Substitutions in a minibinder against a lipocalin-like protein

The target was a lipocalin-like domain-containing protein from Methylococcaceae.

Target sequence: MKRFSTLAGIALLAGLSAGTAAADVYLKDASEIVGTWQLETVSSSLKGPRIEENRTWEFRPDGVIVTSGYNRHLKMNDVHEWKYQIVDGKISADDPGRPGKTIDYAVQEKTADSMILRGGIEGFYFFKKR

Starting binder sequence: MTELEKFKKALKNMKKELKKFLKSEEFEKDKNNKEFQAIVDGAFSSVEIKQAADEEDFKNYKKEIEKLKDKDPDEYEELMKQLKKHQ

Structure prediction before any mutation:
């Protein structure tokens, strides 16, 4: 693992996901997103091609995101827990694969039963509330 | 070949290497380790989503890469090395 320069370089690409912020939805605190959300699709752009997902993200009030479901890259079900905070109106999660780094998400759009996050590895994450 | 096409070719080669890695004994030994799963998944996700990039997305990625040169020059150099290696 640590000696695979290809994986190290590819992991670096993950840190270059989102472009500049636009006028986003500012989160006051985690209460605005607490709950269980279905991740339906991801995309590199807001209007571009979407990749189907069958995963769940649970934002817990104790500062943990639990992500679960079938992982199409690993071809197995997985469950991961991420520590998160709301920092400057955005979701900031500790990256379990890169100690000392965070993965950040701005809220592009949000309603009572849907939201679009911008950031992370994929760029745009399209959710429906369960 | 355009710069976007060169970039996509490098990503295709990186994905090929990731697929070979999934068949290796090294992956098999650690596949249930949570940190390891996250690293491998992130690597695949990064390559896959960047392969779908259009010209506008690629332009934005170039801009972000150049910002990295000042903020984290070691990561910038490693990224440039990987892109050059896989062209």
């Amino acid at each position: 693992m640590k000696r695979f320069s290809t994986l190290a370089g590819i992991a670096l690409l993950a840190g270059l996901s989102a472009g500049t912020a636009a006028a986003d939805v500012y989160l006051k605190d985690a209460s605005e997103i607490v709950g269980t959300w279905q991740l339906e699709t991801v995309s590199s752009s807001l209007k571009g091609p979407r990749i189907e997902e069958n995963r769940t993200w649970e934002f817990r009030p104790d500062g943990v995101i639990v992500t679960s479901g079938y992982n199409r890259h690993l071809k197995m079900n997985d469950v991961h827990e991420w520590k998160y905070q709301i920092v400057d109106g955005k979701i900031s999660a500790d990256d379990p694969g890169r100690p000392g780094k965070t993965i950040d998400y701005a809220v592009q759009e949000k309603t009572a039963d849907s939201m679009i996050l911008r950031g992370g590895i994929e760029g745009f994450y399209f959710f429906k509330k369960r | 070949m355009t710069e976007l096409e060169k970039f996509k070719k490098a990503l295709k080669n990186m994905k090929k290497e990731l697929k070979k890695f999934l068949k290796s004994e090294e992956f098999e030994k650690d596949k249930n380790n949570k940190e390891f799963q996250a690293i491998v998944d992130g690597a695949f996700s990064s390559v896959e989503i960047k392969q779908a990039a259009d010209e506008e997305d690629f332009k934005n990625y170039k801009k972000e890469i150049e910002k990295l040169k000042d903020k984290d020059p070691d990561e910038y150099e490693e990224l440039m090395k990987q892109l050059k290696k896989h062209q």

All structures were computed, and each effect reflects a model's assessment of the interface rather than a measurement.

The first design carried A52Q in the binder's third helix, where alanine had no consistent contact with the target. It ranked far better than the starting sequence and became the template, the design on which further substitutions were made. The glutamine only grazed target S44, P49 and I51. Elsewhere, binder F36 and I39 gained packing on target L7 and binder L79 on target L16, while binder D57 lost its hydrogen bond to target S44. The benefit may have come partly from this added nonpolar packing.

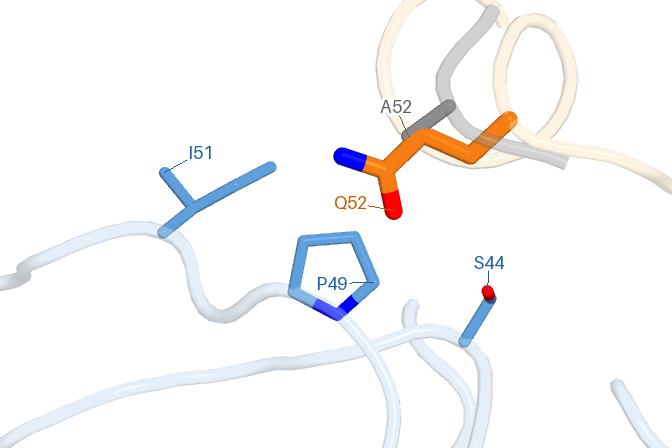
A52Q, with the old side chain in gray, the new one in orange and target S44, P49 and I51 in blue. In every panel, a dashed line is a polar contact in that particular model; some don't hold up in repeat predictions, and the text doesn't count them.

In the fifth helix, L83Y replaced a leucine that lightly touched target L13. The predicted effect was strongly negative, and the binder could not be placed reliably. Tyrosine may have been too bulky or polar for this spot.

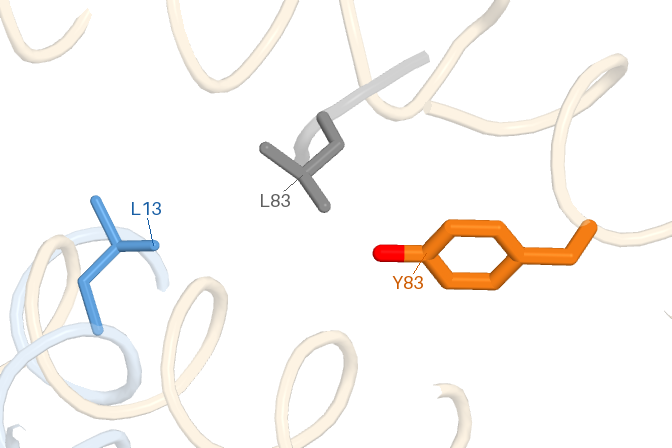
L83Y near target L13, overlaid on the template's pose.

E78S, also in the fifth helix, shortened a glutamate that lay against target L12. This design ranked worse. Serine only brushed target S5, G9 and L12, suggesting that glutamate's reach or charge had been useful. New contacts elsewhere with target V42 and A18 apparently did not compensate.

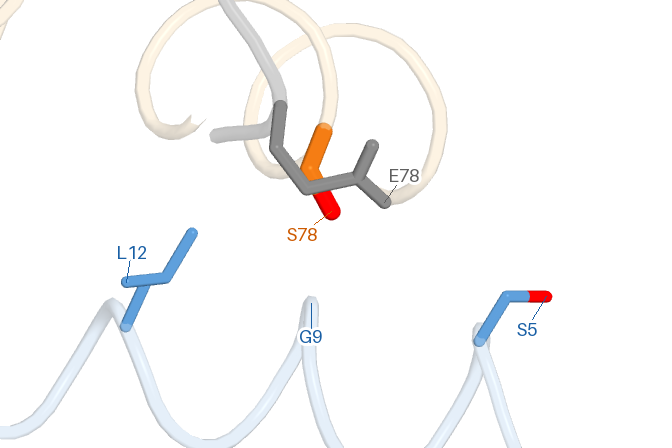
E78S with target S5, G9 and L12.

G42A added a methyl group in the third helix, where glycine had made marginal contact with target A14 and I121. The design was predicted to bind more tightly and became the template, now carrying A52Q and G42A. Alanine packed against target P96, binder A38 moved from that proline to target W82, and binder I39 shifted from target G97 to P99. Binder E75 also gained a salt bridge to target R98. The methyl probably filled a small gap, and alanine may also have steadied the helix.

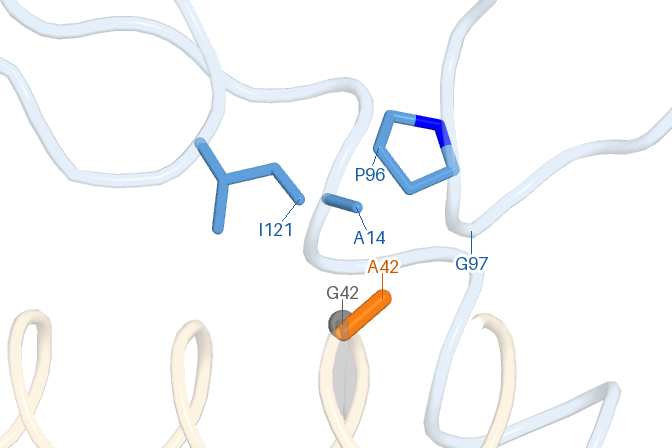
G42A among target A14, P96, G97 and I121.

F44L exchanged a third-helix phenylalanine, which rested on target H73, for leucine. It ranked far worse. Leucine still met target H73, but binder E48 lost its hydrogen bond to that histidine, and binder I39 and A42 lost their proline contacts. The flat aromatic ring may have seated the helix in a way that leucine could not.

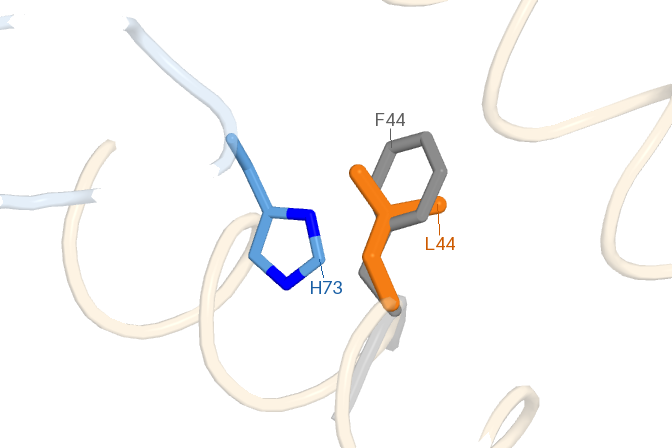
F44L beside target H73.

Q82F put an aromatic ring in the fifth helix, where glutamine had contacted target T6 and G9. The predicted effect was negative. Phenylalanine kept both contacts and added target F4 and I10, but binder I39, A42 and A43 came away from target P99, P96 and A11, respectively. Extra local packing seemed to come at the expense of the third helix's fit.

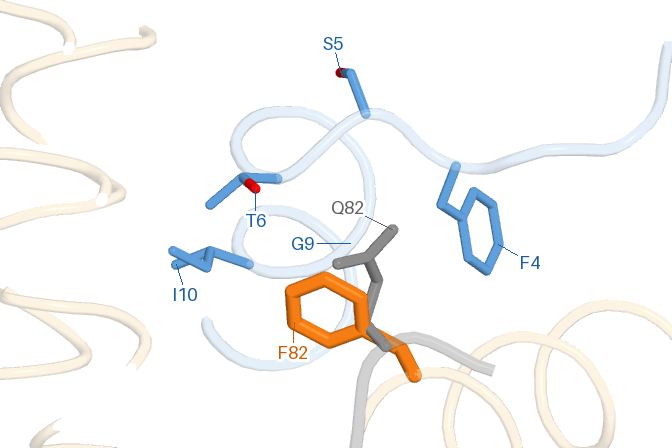
Q82F with target F4, S5, T6, G9 and I10.

Binder S46, in the third helix, touched target L13 and hydrogen-bonded to the backbone of target A14. With S46W, the design was predicted to bind more weakly. Tryptophan reached target I10, A14 and I121 but gave up the hydrogen bond, and binder F36, A38 and I39 lost contacts with target L7, W82 and P99, respectively. A small polar side chain probably suited this close approach to the target backbone better.

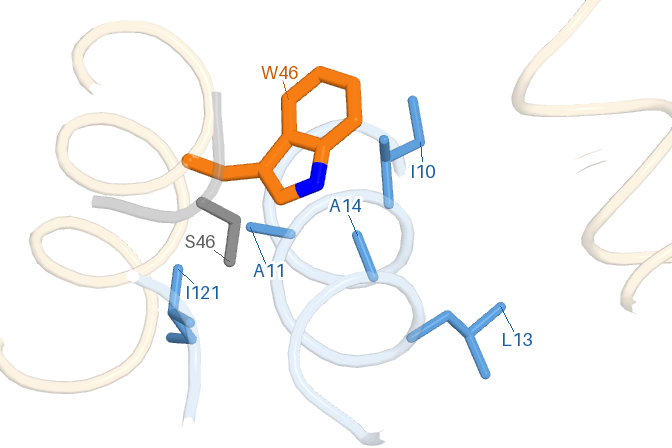
S46W among target I10, A11, L13, A14 and I121.

E78L made binder position 78 hydrophobic, replacing the glutamate that lay against target G9 and L12 in the current template. The design ranked far worse. Leucine made only glancing contact with target S5, G9 and L12, and the third helix lost its packing on target W82, P96 and P99. As with serine, the loss of glutamate's shape or negative charge may have been responsible.

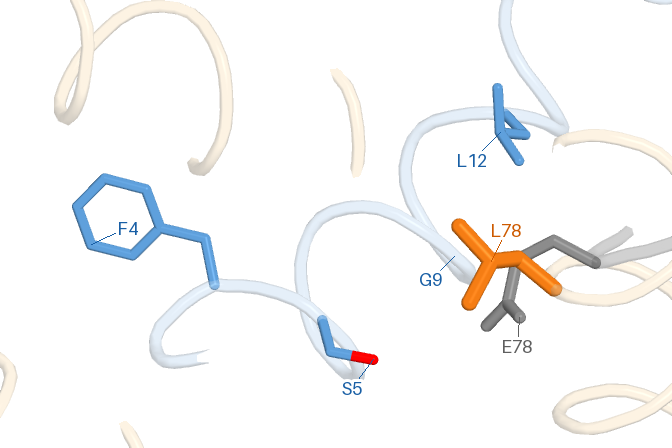
E78L with target F4, S5, G9 and L12.

F36A removed a third-helix ring that packed against target L7. The predicted effect was large and negative, and no dependable model of the complex emerged. Alanine was presumably too small to cover that leucine or to support the binder's own hydrophobic core.

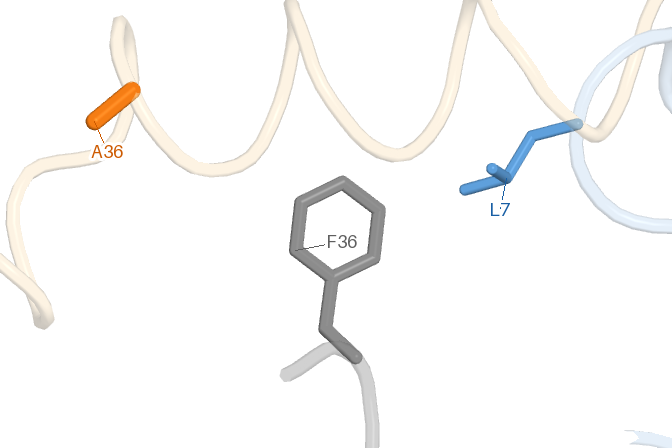
F36A near target L7, superimposed on the template's pose.

In the first helix, M14F replaced a methionine that contacted target I10. This design ranked far worse, and its position on the target was uncertain. A rigid aromatic ring may not have fitted the space that the slimmer methionine occupied.

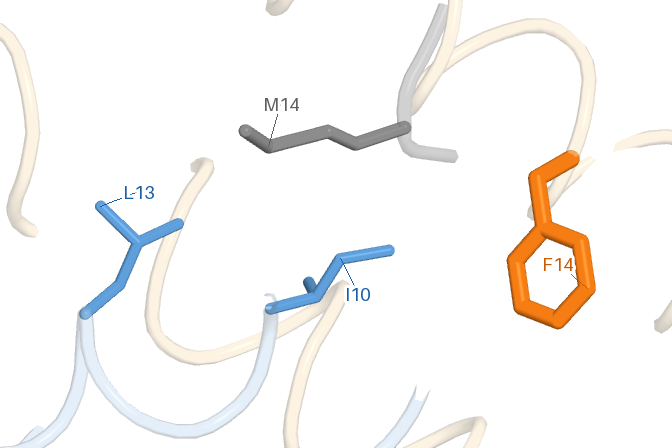
M14F with target I10 and L13, overlaid on the template's pose.

L18I swapped another first-helix neighbor of target I10 for its isomer. Binding was predicted to be much weaker, with no reliable placement of the binder. Since size and hydrophobicity hardly changed, shape was the likely cause: isoleucine branches next to the backbone and fits a helix differently.

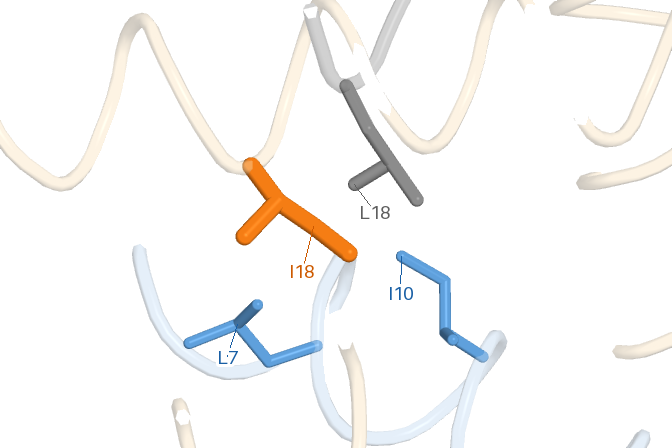
L18I beside target L7 and I10.

K50L changed a third-helix lysine that both packed against target L13 and L16 and hydrogen-bonded to their backbones. It ranked far worse. Leucine preserved the packing but could not make the hydrogen bonds, and binder D41 also lost its bond to target H73. The lysine's amine probably satisfied exposed carbonyls near the end of the target helix, a polar need amid nonpolar side chains.

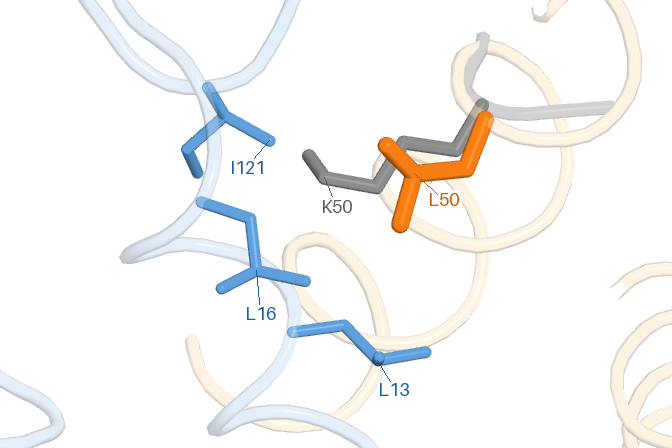
K50L with target L13, L16 and I121.

E78R reversed the charge of the binder glutamate next to target G9 and L12. The predicted effect was strongly negative. Arginine merely skimmed target A8 and G9, while binder S46 lost its hydrogen bond to target A14 and binder Y61 left target L16. Small, hydrophobic and positive replacements had all fallen short, suggesting a preference for glutamate, although its contacts showed no charged partner to explain this.

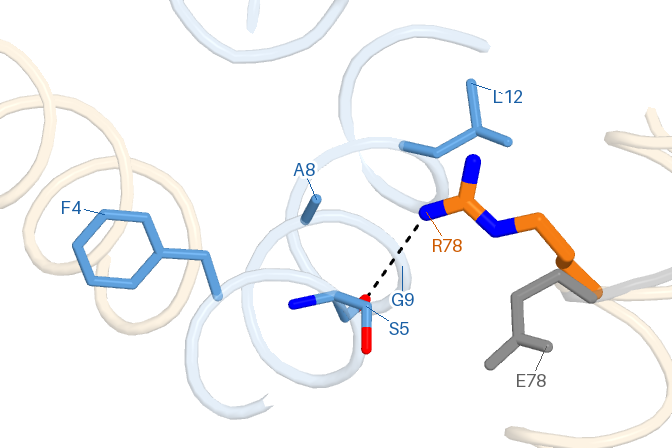
E78R with target F4, S5, A8, G9 and L12.

E35F, early in the third helix, replaced a glutamate that scarcely reached target P99. The design ranked far worse and yielded no trustworthy binding geometry. That faint original contact did not explain so large a drop.

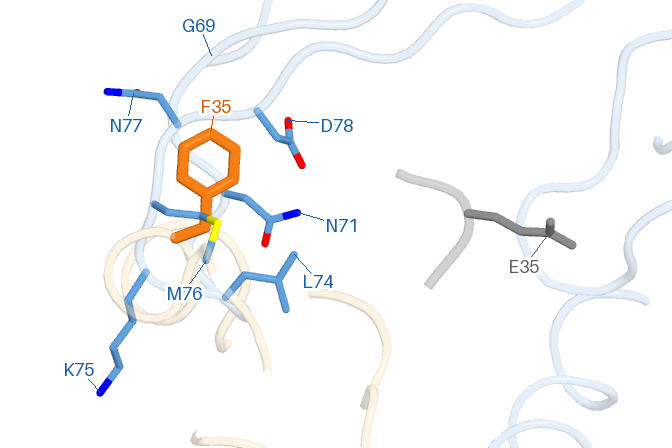
E35F on the template's pose, with target G69, N71, L74, K75, M76, N77 and D78.

M14I put isoleucine in place of the first-helix methionine against target I10. The ranking was essentially unchanged, and the template kept methionine. Isoleucine maintained the contact, with a mix of gains and losses elsewhere. Alongside M14F, this suggested that the position accepted aliphatic side chains of similar size more readily than a ring.

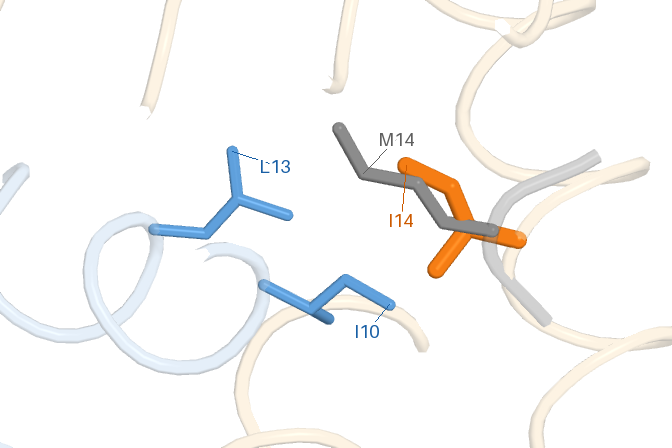
M14I beside target I10 and L13.

In the fourth helix, I65V trimmed one carbon from an isoleucine resting on target L16. The design was predicted to bind much more weakly. Valine hardly reached that leucine, and although binder L68 now met it, the third helix lost contacts with target L7, W82 and P99. Isoleucine's full length seemed to matter for the wider fit.

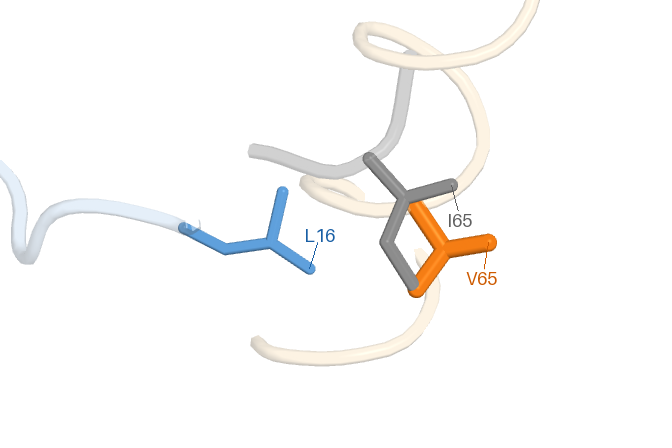
I65V next to target L16.

I49M replaced a third-helix isoleucine that sat against target S43, S44 and E122. It ranked far worse, and the arrangement of the complex was left in doubt. The compact, branched side chain may have matched this surface better than a longer, flexible one.

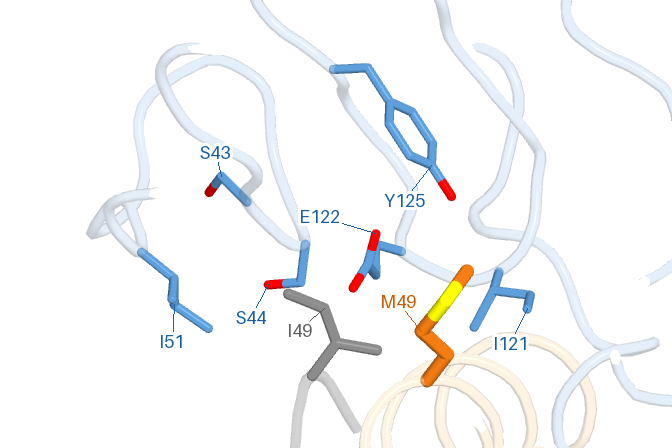
I49M on the template's pose, with target S43, S44, I51, I121, E122 and Y125.

S45N enlarged a third-helix serine that hydrogen-bonded to target H73 and E122. The predicted effect was about neutral, so serine stayed. Asparagine made both bonds, which probably explained the tolerance. Binder D41 and E48 lost their hydrogen bonds to target H73, while binder D57 regained its bond to target S44.

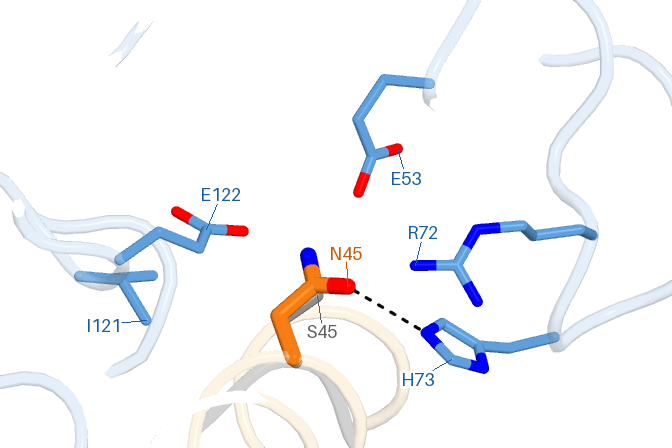
S45N among target E53, R72, H73, I121 and E122.

L11F introduced a ring in the first helix, where leucine had only slight contact with target L13. The design ranked far worse and had no well-defined placement. Crowding within the binder was a possible cause, though the contacts could not establish it.

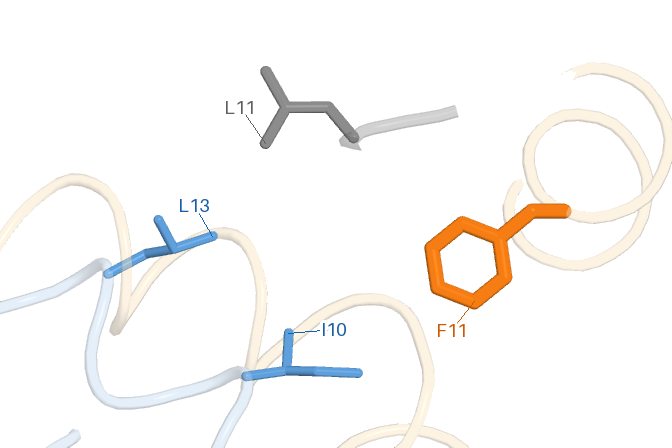
L11F near target I10 and L13, superimposed on the template's pose.

The best design overall carried A52Q and G42A. It ranked far better than the start, and its interface was predicted with confidence.

Final binder sequence: MTELEKFKKALKNMKKELKKFLKSEEFEKDKNNKEFQAIVDAAFSSVEIKQQADEEDFKNYKKEIEKLKDKDPDEYEELMKQLKKHQ

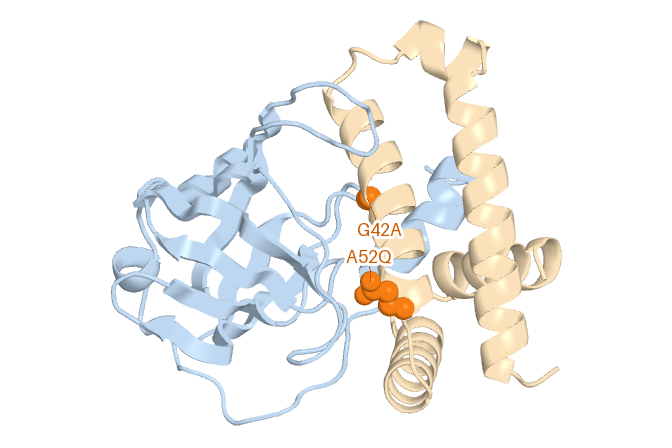
The final complex, with the target in pale blue, the binder in pale orange and the A52Q and G42A side chains as orange spheres.

The predictions favored a binder whose third helix carried most of the interface, with glutamine at binder position 52 and alanine at 42, the latter against target P96. The target's nonpolar stretch from L7 to L16 called for closely fitted hydrophobic partners: binder F36 against target L7, binder L18 and either methionine or isoleucine at 14 against target I10, and binder I65 against target L16. Binder F44 was preferred beside target H73, and binder I49 beside target S43 and S44.

Among polar binder residues, the predictions favored S46 and K50 for hydrogen bonds to the target backbone, serine or asparagine at 45 for target H73 and E122, and E78 and Q82 along the target helix. They disfavored new aromatic rings at binder positions 11, 14, 35, 46, 82 and 83, shortening hydrophobic side chains that already fitted, and giving up backbone hydrogen bonds for nonpolar bulk.